# Mutating a minibinder against an SRPBCC domain-containing protein

The target is an SRPBCC domain-containing protein from Maritimibacter.

Target sequence: MTEPLVSAATLIETNANACYEAFADPTQMCRFWFPRSTGRLETGARVSWFLSDASDAIEIPVRVISAVSGTEIVLDWGDPDAPTRVTFNFEDRDGQTVIRITETGHAGSGDEKLATVLDSQGGFNQLVIAAKAWLEHGVAVDIVSAHVT

Starting binder: SVDYEKLLKSILETLKEQAKNSPFGPPELDVAIKSLEQFASYLADNEEAQKAFKKLKKEIEEEKKEQ

Computed backbone of the complex, before any changes:
């Protein structure tokens, strides 16, 4: 049986490079996803994403496997001993973009794994909505801080 | 200024697509309304966004009755 796949997608009314930059550039990503980041997503980069602006915020380690400008970002994130892999694809559609985000590699089994996968699916469903609001309308929302409380 | 009605309508289309991917076929409009409500909560202090959300929620509920 193949591993469960978390997947979320949306059409964005702008070009693929702009969509790619929204995730790769921390000054943009921090407007609609994690509020703080230590750097740009580049192939081989190791960055940290933080769940809040607080000095004691929970830190998520991120290892960028591949970043192909305007096309794809692949990263591993979370617990270094059991990371999951997230892939961002930016597909041109006549000057607009389909953003597709997938996640695989969730640890555990049975009900525990299912609960983790369902929670992640909910989060990525909200992420593509937040990205749409940012990219199309310049509206910044804080989906991560609301989740953490 | 931001056209929140246009924003929420475009988000609704994505939410409808997300609801179609449910393997057990729950009512798509019920799922879309709940997800839109969750998104609107991120804009709770924005009166224009809240007015647009209420209008769109009413339209979704009317659409559900027609099905």
């Amino acid at each position: 049986m193949t591993e469960p796949l978390v997947s979320a997608a949306t059409l964005i009314e702008t070009n693929a490079n702009a969509c790619y930059e929204a995730f790769a550039d921390p000054t943009q990503m921090c407007r609609f996803w994690f509020p703080r980041s230590t750097g740009r997503l580049e192939t081989g980069a190791r960055v940290s994403w933080f769940l809040s602006d607080a000095s004691d915020a929970i830190e998520i380690p991120v290892r960028v496997i591949s970043a192909v400008s305007g096309t794809e970002i692949v990263l591993d994130w979370g617990d270094p001993d059991a990371p999951t892999r997230v892939t961002f694809n930016f597909e041109d559609r006549d000057g607009q973009t389909v953003i597709r985000i997938t996640e695989t590699g969730h640890a555990g089994s049975g009900d525990e794994k299912l609960a983790t996968v369902l929670d992640s699916q909910g989060g990525f469903n909200q992420l593509v909505i937040a990205a749409k609001a940012w990219l199309e309308h310049g509206v910044a929302v804080d989906i991560v801080s609301a989740h953490v409380t | 200024s931001v056209d929140y009605e246009k924003l929420l309508k475009s988000i609704l289309e994505t939410l409808k697509e997300q609801a179609k991917n449910s393997p057990f076929g729950p009512p798509e409009l019920d799922v879309a309304i709940k997800s839109l409500e969750q998104f609107a909560s991120y804009l709770a202090d924005n009166e224009e966004a809240q007015k647009a959300f209420k209008k769109l929620k009413k339209e979704i509920e009317e659409e559900k009755k027609e099905q």

All structures and binding effects described here come from computation rather than measurement, so they may be mistaken.

## 1. L7R, F39Q and Y42H

Binder L7, in helix 1, touches target A133, H137 and V139. In helix 2, F39 meets target I129, A133 and V141, while Y42 lies against target V141, I143 and A146 and hydrogen-bonds to Q126.

The candidate scores far below its parent, the starting design, and has no reliable placement on the target. Putting charged and polar groups against a largely hydrophobic surface is a likely cause, though the mutations cannot be judged separately.

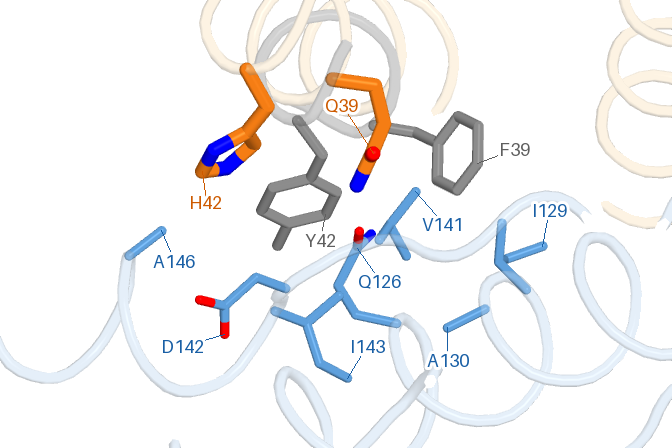
Y42H and F39Q on the parent's pose near target Q126, I129, V141 and I143, with old side chains gray, new ones orange and target residues blue. Dashes in these pictures mark polar contacts in a single prediction; the text goes by what most predictions agree on, which may be fewer bonds.

## 2. K34F

Binder K34 sits in helix 2 without lasting target contact. Computed binding is about the same, and the parent stays. The phenylalanine finds no partner either, which probably explains the tie, although binder Q38 gains a hydrogen bond to target Q126.

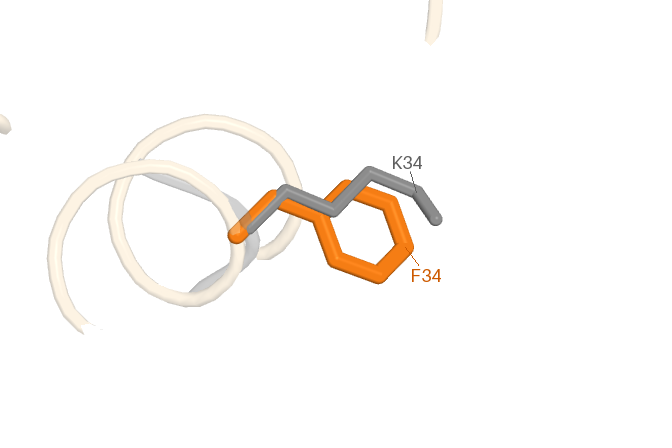
K34F, with no target residue near enough to draw.

## 3. Y42G

This mutation removes the binder ring that touches target V141, I143 and A146, along with its hydrogen bond to Q126. The candidate outperforms the parent in silico and replaces it.

G42 makes a backbone-to-backbone hydrogen bond with target D142. Binder Y4 now reaches target V139, I11 reaches target K132, and S35 forms a backbone hydrogen bond with target Q126, while T14 loses its packing against target T10. The long tyrosine may have kept helix 2 from settling beside D142.

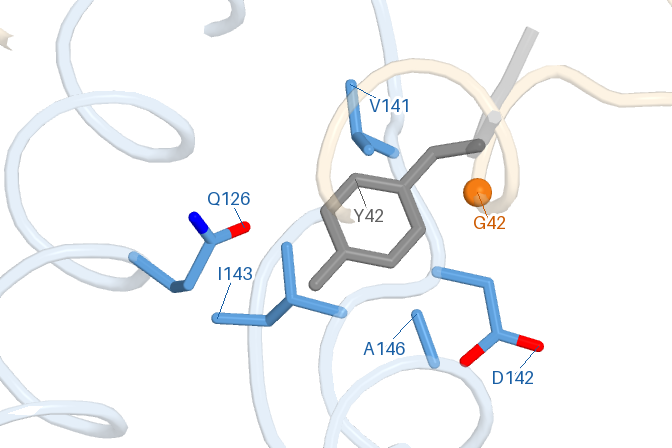
Y42G beside target Q126, V141, D142, I143 and A146.

## 4. V2A

Binder V2, in the N-terminal loop, rests against target V139. Shortening it brings a predicted loss, so valine stays. Alanine only grazes target H137 and V139, and binder L43 also loses touch with V139. The branched valine probably covers this hydrophobic spot better.

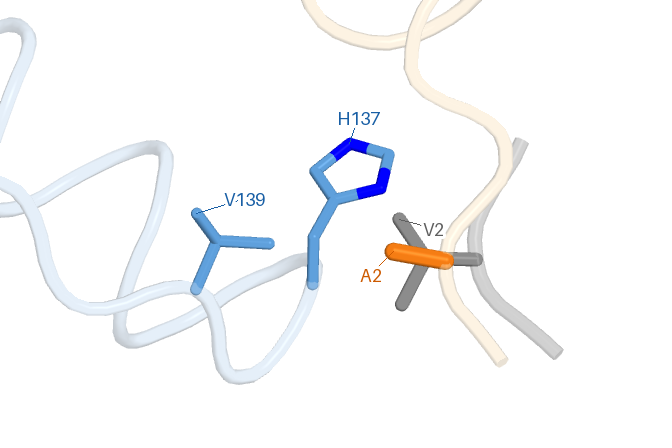
V2A near target H137 and V139.

## 5. Y4L, Q18H and F39W

In binder helix 1, Y4 touches target V139, and Q18 lies against target N125 and hydrogen-bonds to its backbone. Binder F39 contacts target I129, A130 and V141, with a backbone hydrogen bond to Q126.

Computed binding goes down sharply, leaving no dependable pose, and the parent is kept. Tryptophan may be too bulky, or histidine unable to copy glutamine's hydrogen bond; Y4L could also contribute.

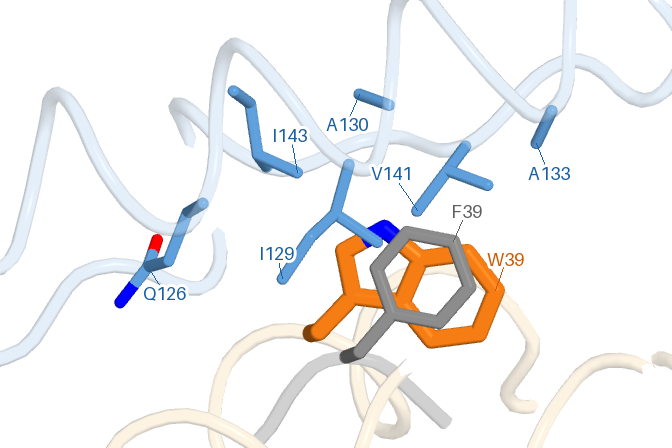
F39W among target Q126, I129, A130, A133, V141 and I143.

## 6. K6Y, I11A and G42H

In binder helix 1, K6 has no persistent partner and I11 touches target I129 and K132. Binder G42 holds the backbone bond to target D142. This candidate is superior by the score and becomes the parent.

Y6 hydrogen-bonds to target E13 and leans against E13 and H137. A11 keeps contact with target I129. H42 bonds to the backbone of target D142 and also covers V141, I143 and A146. Elsewhere, binder T14 regains target T10, L15 meets target N125, and Q18 shifts its hydrogen bond to the backbone of target S7, while L43 loses target V139.

Histidine plausibly combines ring packing with the D142 bond, and the smaller alanine may let helix 1 resettle, but no mutation is isolated. H42 also appears in candidate 1, so a poor combination need not rule out each of its members.

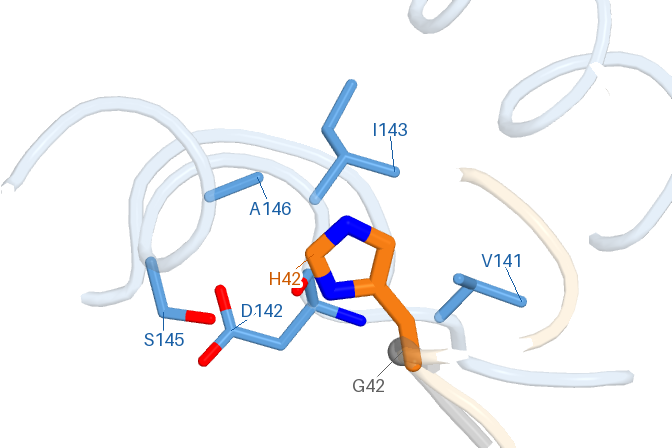
G42H beside target V141, D142, I143, S145 and A146.

## 7. F24K and K34F

Binder F24, in the loop between helices 1 and 2, touches target L114 and L118; binder K34 has no regular partner. The candidate scores about level with the parent and is not adopted. Neither new residue engages the target, suggesting that the loop's hydrophobic contact is dispensable.

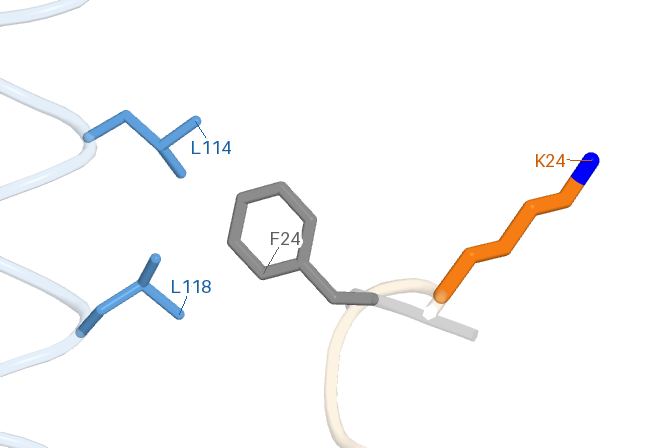
F24K near target L114 and L118.

## 8. F24K and A40V

Binder F24, which touches target L114 and L118, now changes alongside A40, a helix 2 residue with no consistent target contact. The result is a predicted gain, and both mutations carry forward.

Neither K24 nor V40 holds a target contact, while binder Y6 loses target H137 and L7 loses target V139. The contacts do not explain the gain. Comparison with candidate 7 hints at a role for V40, perhaps within the binder's fold, but it is not tested alone.

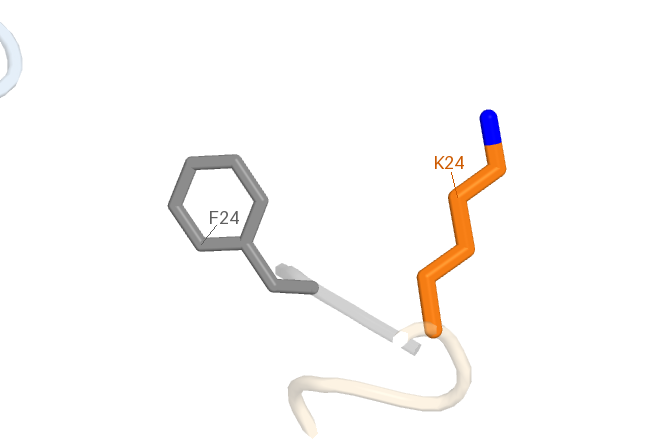
F24K with the old binder laid onto the new pose and no target residue within drawing range.

## 9. Y6E and L7D

Binder Y6 hydrogen-bonds to target E13, and L7 lies against target A133 and H137. The candidate underperforms badly in silico and is dropped, its binding mode unresolved. Glutamate may repel target E13, while aspartate would be costly to bury in leucine's place.

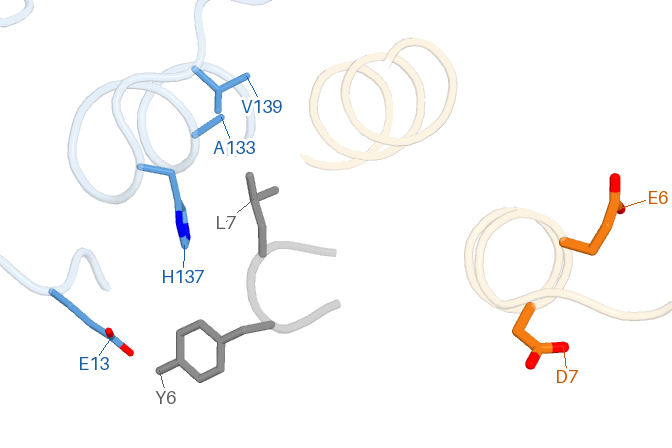
L7D and Y6E on the parent's pose near target E13, A133, H137 and V139.

## 10. A11P and F39V

Binder A11 touches target I129, and F39 nestles among target I129, A130, V141 and I143. A large predicted loss leaves the parent in place. No credible complex emerges: proline may disrupt helix 1, and valine probably underfills the ring's space.

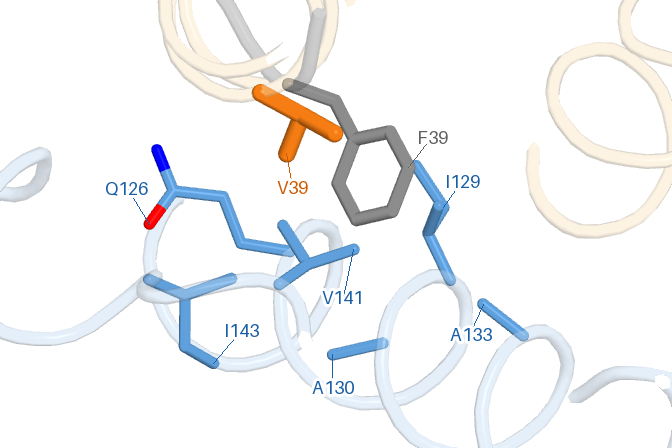
F39V with target I129, A130, V141 and I143 nearby.

## 11. A11D and H42M

Binder A11 contacts target I129, while H42 covers target V141, D142 and I143 and bonds to the D142 backbone. The candidate scores far below the parent and is discarded. Its pose is uncertain, but a charge beside I129 is probably unfavorable, and methionine lacks histidine's polar ring.

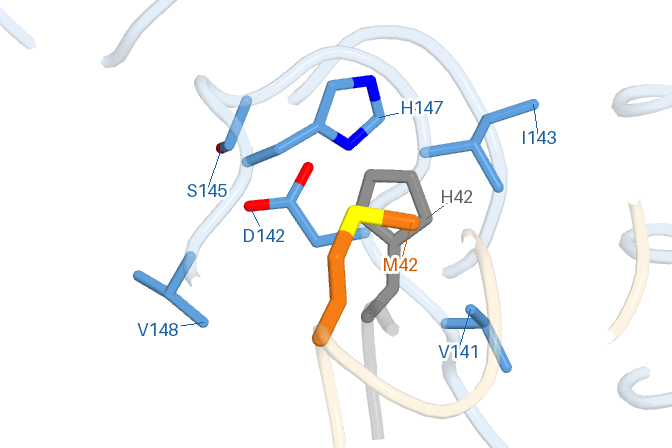
H42M on the parent's pose beside target V141, D142 and I143.

## 12. F39Y

This mutation adds a hydroxyl to the binder ring lodged among target I129, A130, V141 and I143. Computed binding goes down steeply, so phenylalanine stays.

The candidate cannot be placed reliably, and here a single mutation is responsible. The pocket seems to offer the hydroxyl too little room, or no hydrogen bond to repay its removal from water.

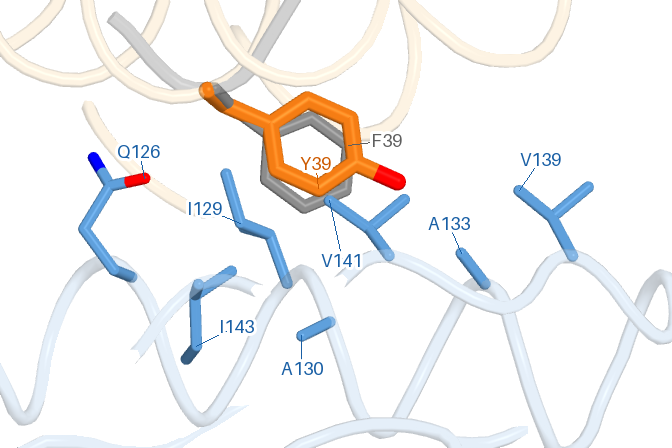
F39Y among target I129, A130, A133, V139, V141 and I143.

## 13. Y4I, Y6Q and F39T

Three binder aromatics change: Y4 beside target V139, Y6 bonded to target E13, and F39 in its pocket. The candidate is far inferior by the score and is set aside. With no trustworthy pose, one can only suspect that small, polar threonine fills the pocket poorly, perhaps compounded by losing the tyrosines.

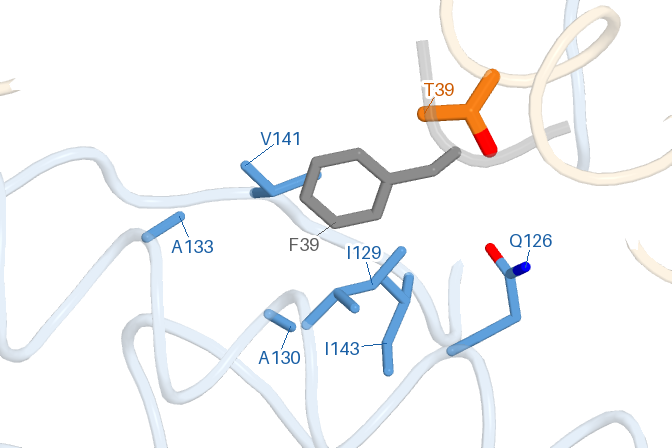
F39T on the parent's pose near target I129, A130, V141 and I143.

## 14. V2A, S35I and F39W

Binder V2 touches target H137 and V139. In helix 2, S35 and the pocket residue F39 both form backbone hydrogen bonds with target Q126.

The predicted loss is large, no clear pose remains, and the parent stands. V2A already scored lower alone; the bulkier isoleucine and tryptophan may add crowding.

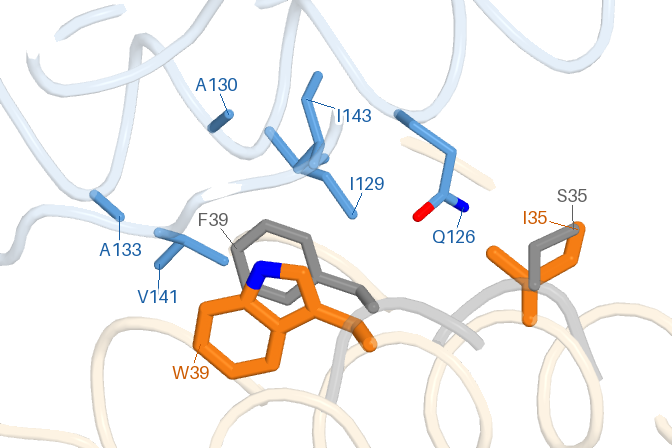
F39W and S35I on the parent's pose near target Q126, I129, A130 and V141.

## 15. D3S and F39Y

Binder D3, in the N-terminal loop, only brushes target H137, while F39 sits between target I129 and V141. The candidate scores far below the parent, lacks a settled pose and is rejected. F39Y does this alone, so it probably suffices here; D3S does not rescue it.

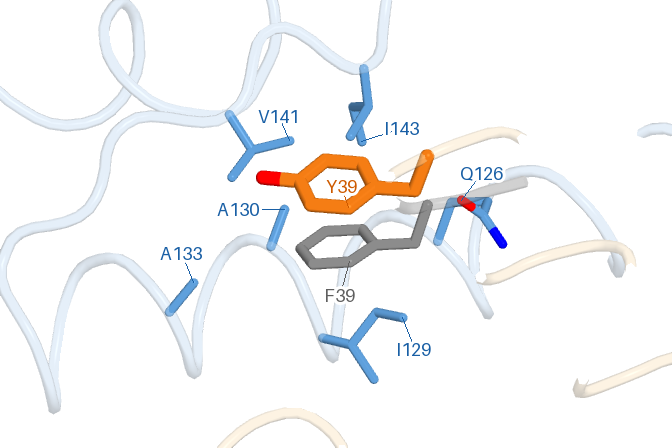
F39Y on the parent's pose beside target I129, A130, V141 and I143.

## 16. L7R and A44V

Binder L7 contacts target A133 and H137, whereas A44, in the loop after helix 2, has no stable target partner. Computed binding goes far down, and the parent is retained. The interface cannot be modelled with confidence. A long, charged arginine in leucine's place is the likelier cause, though A44V is not excluded.

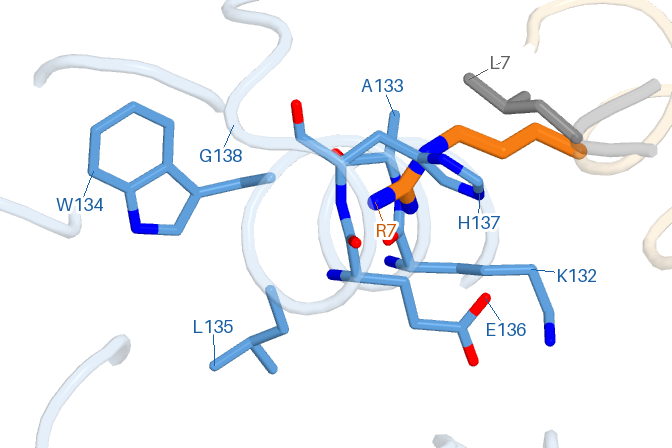
L7R on the parent's pose near target K132, A133, E136 and H137.

## 17. Q18R and F39N

Binder Q18 touches target A8 and hydrogen-bonds to target N125 and the backbone of S7 and A9. Binder F39 occupies the hydrophobic pocket.

The candidate heavily underperforms in silico and is not kept. No convincing pose forms; arginine may break glutamine's bonding pattern, and asparagine is probably too small and polar for the pocket.

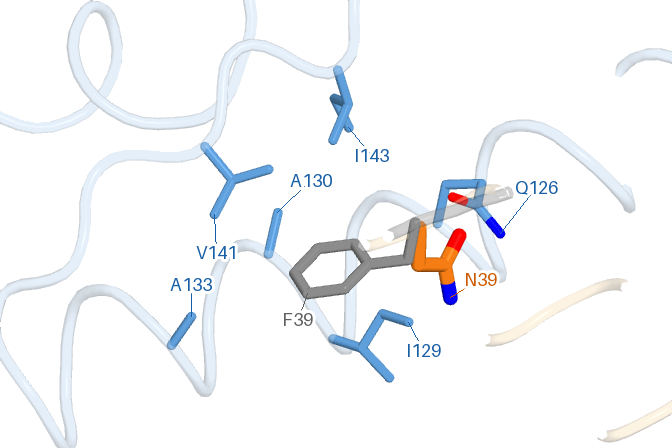
F39N on the parent's pose among target I129, A130, V141 and I143.

## 18. L43V

Binder L43, at the end of helix 2, rests on target V141. The mutation brings a large predicted loss, so leucine stays.

Valine still touches V141, but binder F39 loses target I143 and H42 loses target V141. Shorter and less suited to helices, valine may shift its neighbors even while keeping its own contact.

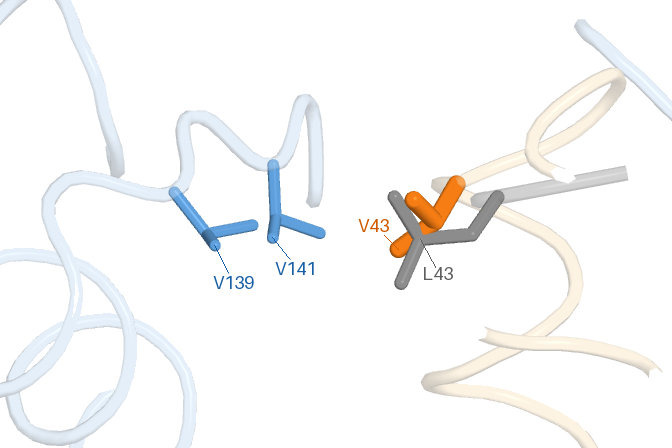
L43V beside target V139 and V141.

## The best design and what the target favors

Candidate 8 is the best overall and scores far above the start, with a confidently predicted interface. It carries K6Y, I11A, F24K, A40V and Y42H, the last reached by way of glycine.

Final binder: SVDYEYLLKSALETLKEQAKNSPKGPPELDVAIKSLEQFVSHLADNEEAQKAFKKLKKEIEEEKKEQ

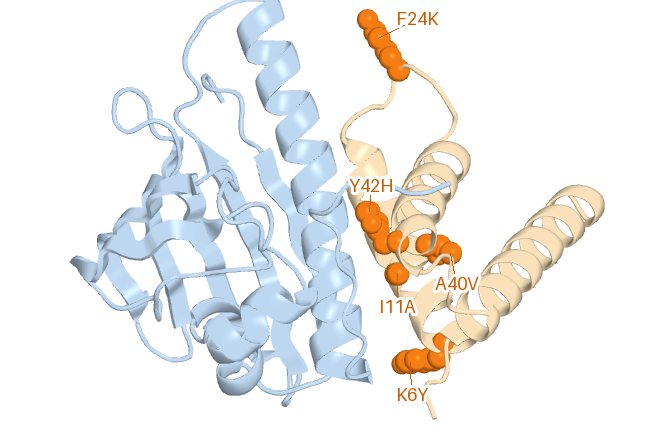
The final complex, with the target pale blue, the binder pale orange and side chains that differ from the start as orange spheres.

On binder helix 2, the predictions favor phenylalanine at 39, against target I129, A130, V141 and I143. Every candidate replacing it scores far lower, although only tyrosine is tested alone. They also favor leucine at 43 and a residue at 42 that bonds to the backbone of target D142, as histidine does while adding packing.

Toward the binder's N-terminus, they favor nonpolar side chains: valine at 2 against target V139, leucine at 7 against target A133 and H137, and alanine at 11 beside target I129. Binder Y6, T14 and Q18 supply hydrogen bonds to target E13, T10, N125 and the backbone of S7 and A9. Of these binder positions, only 2 is tested alone.

The predictions argue against charge at binder positions 7 and 11, proline at 11, shorter side chains at 2 and 43, and even an added hydroxyl at 39.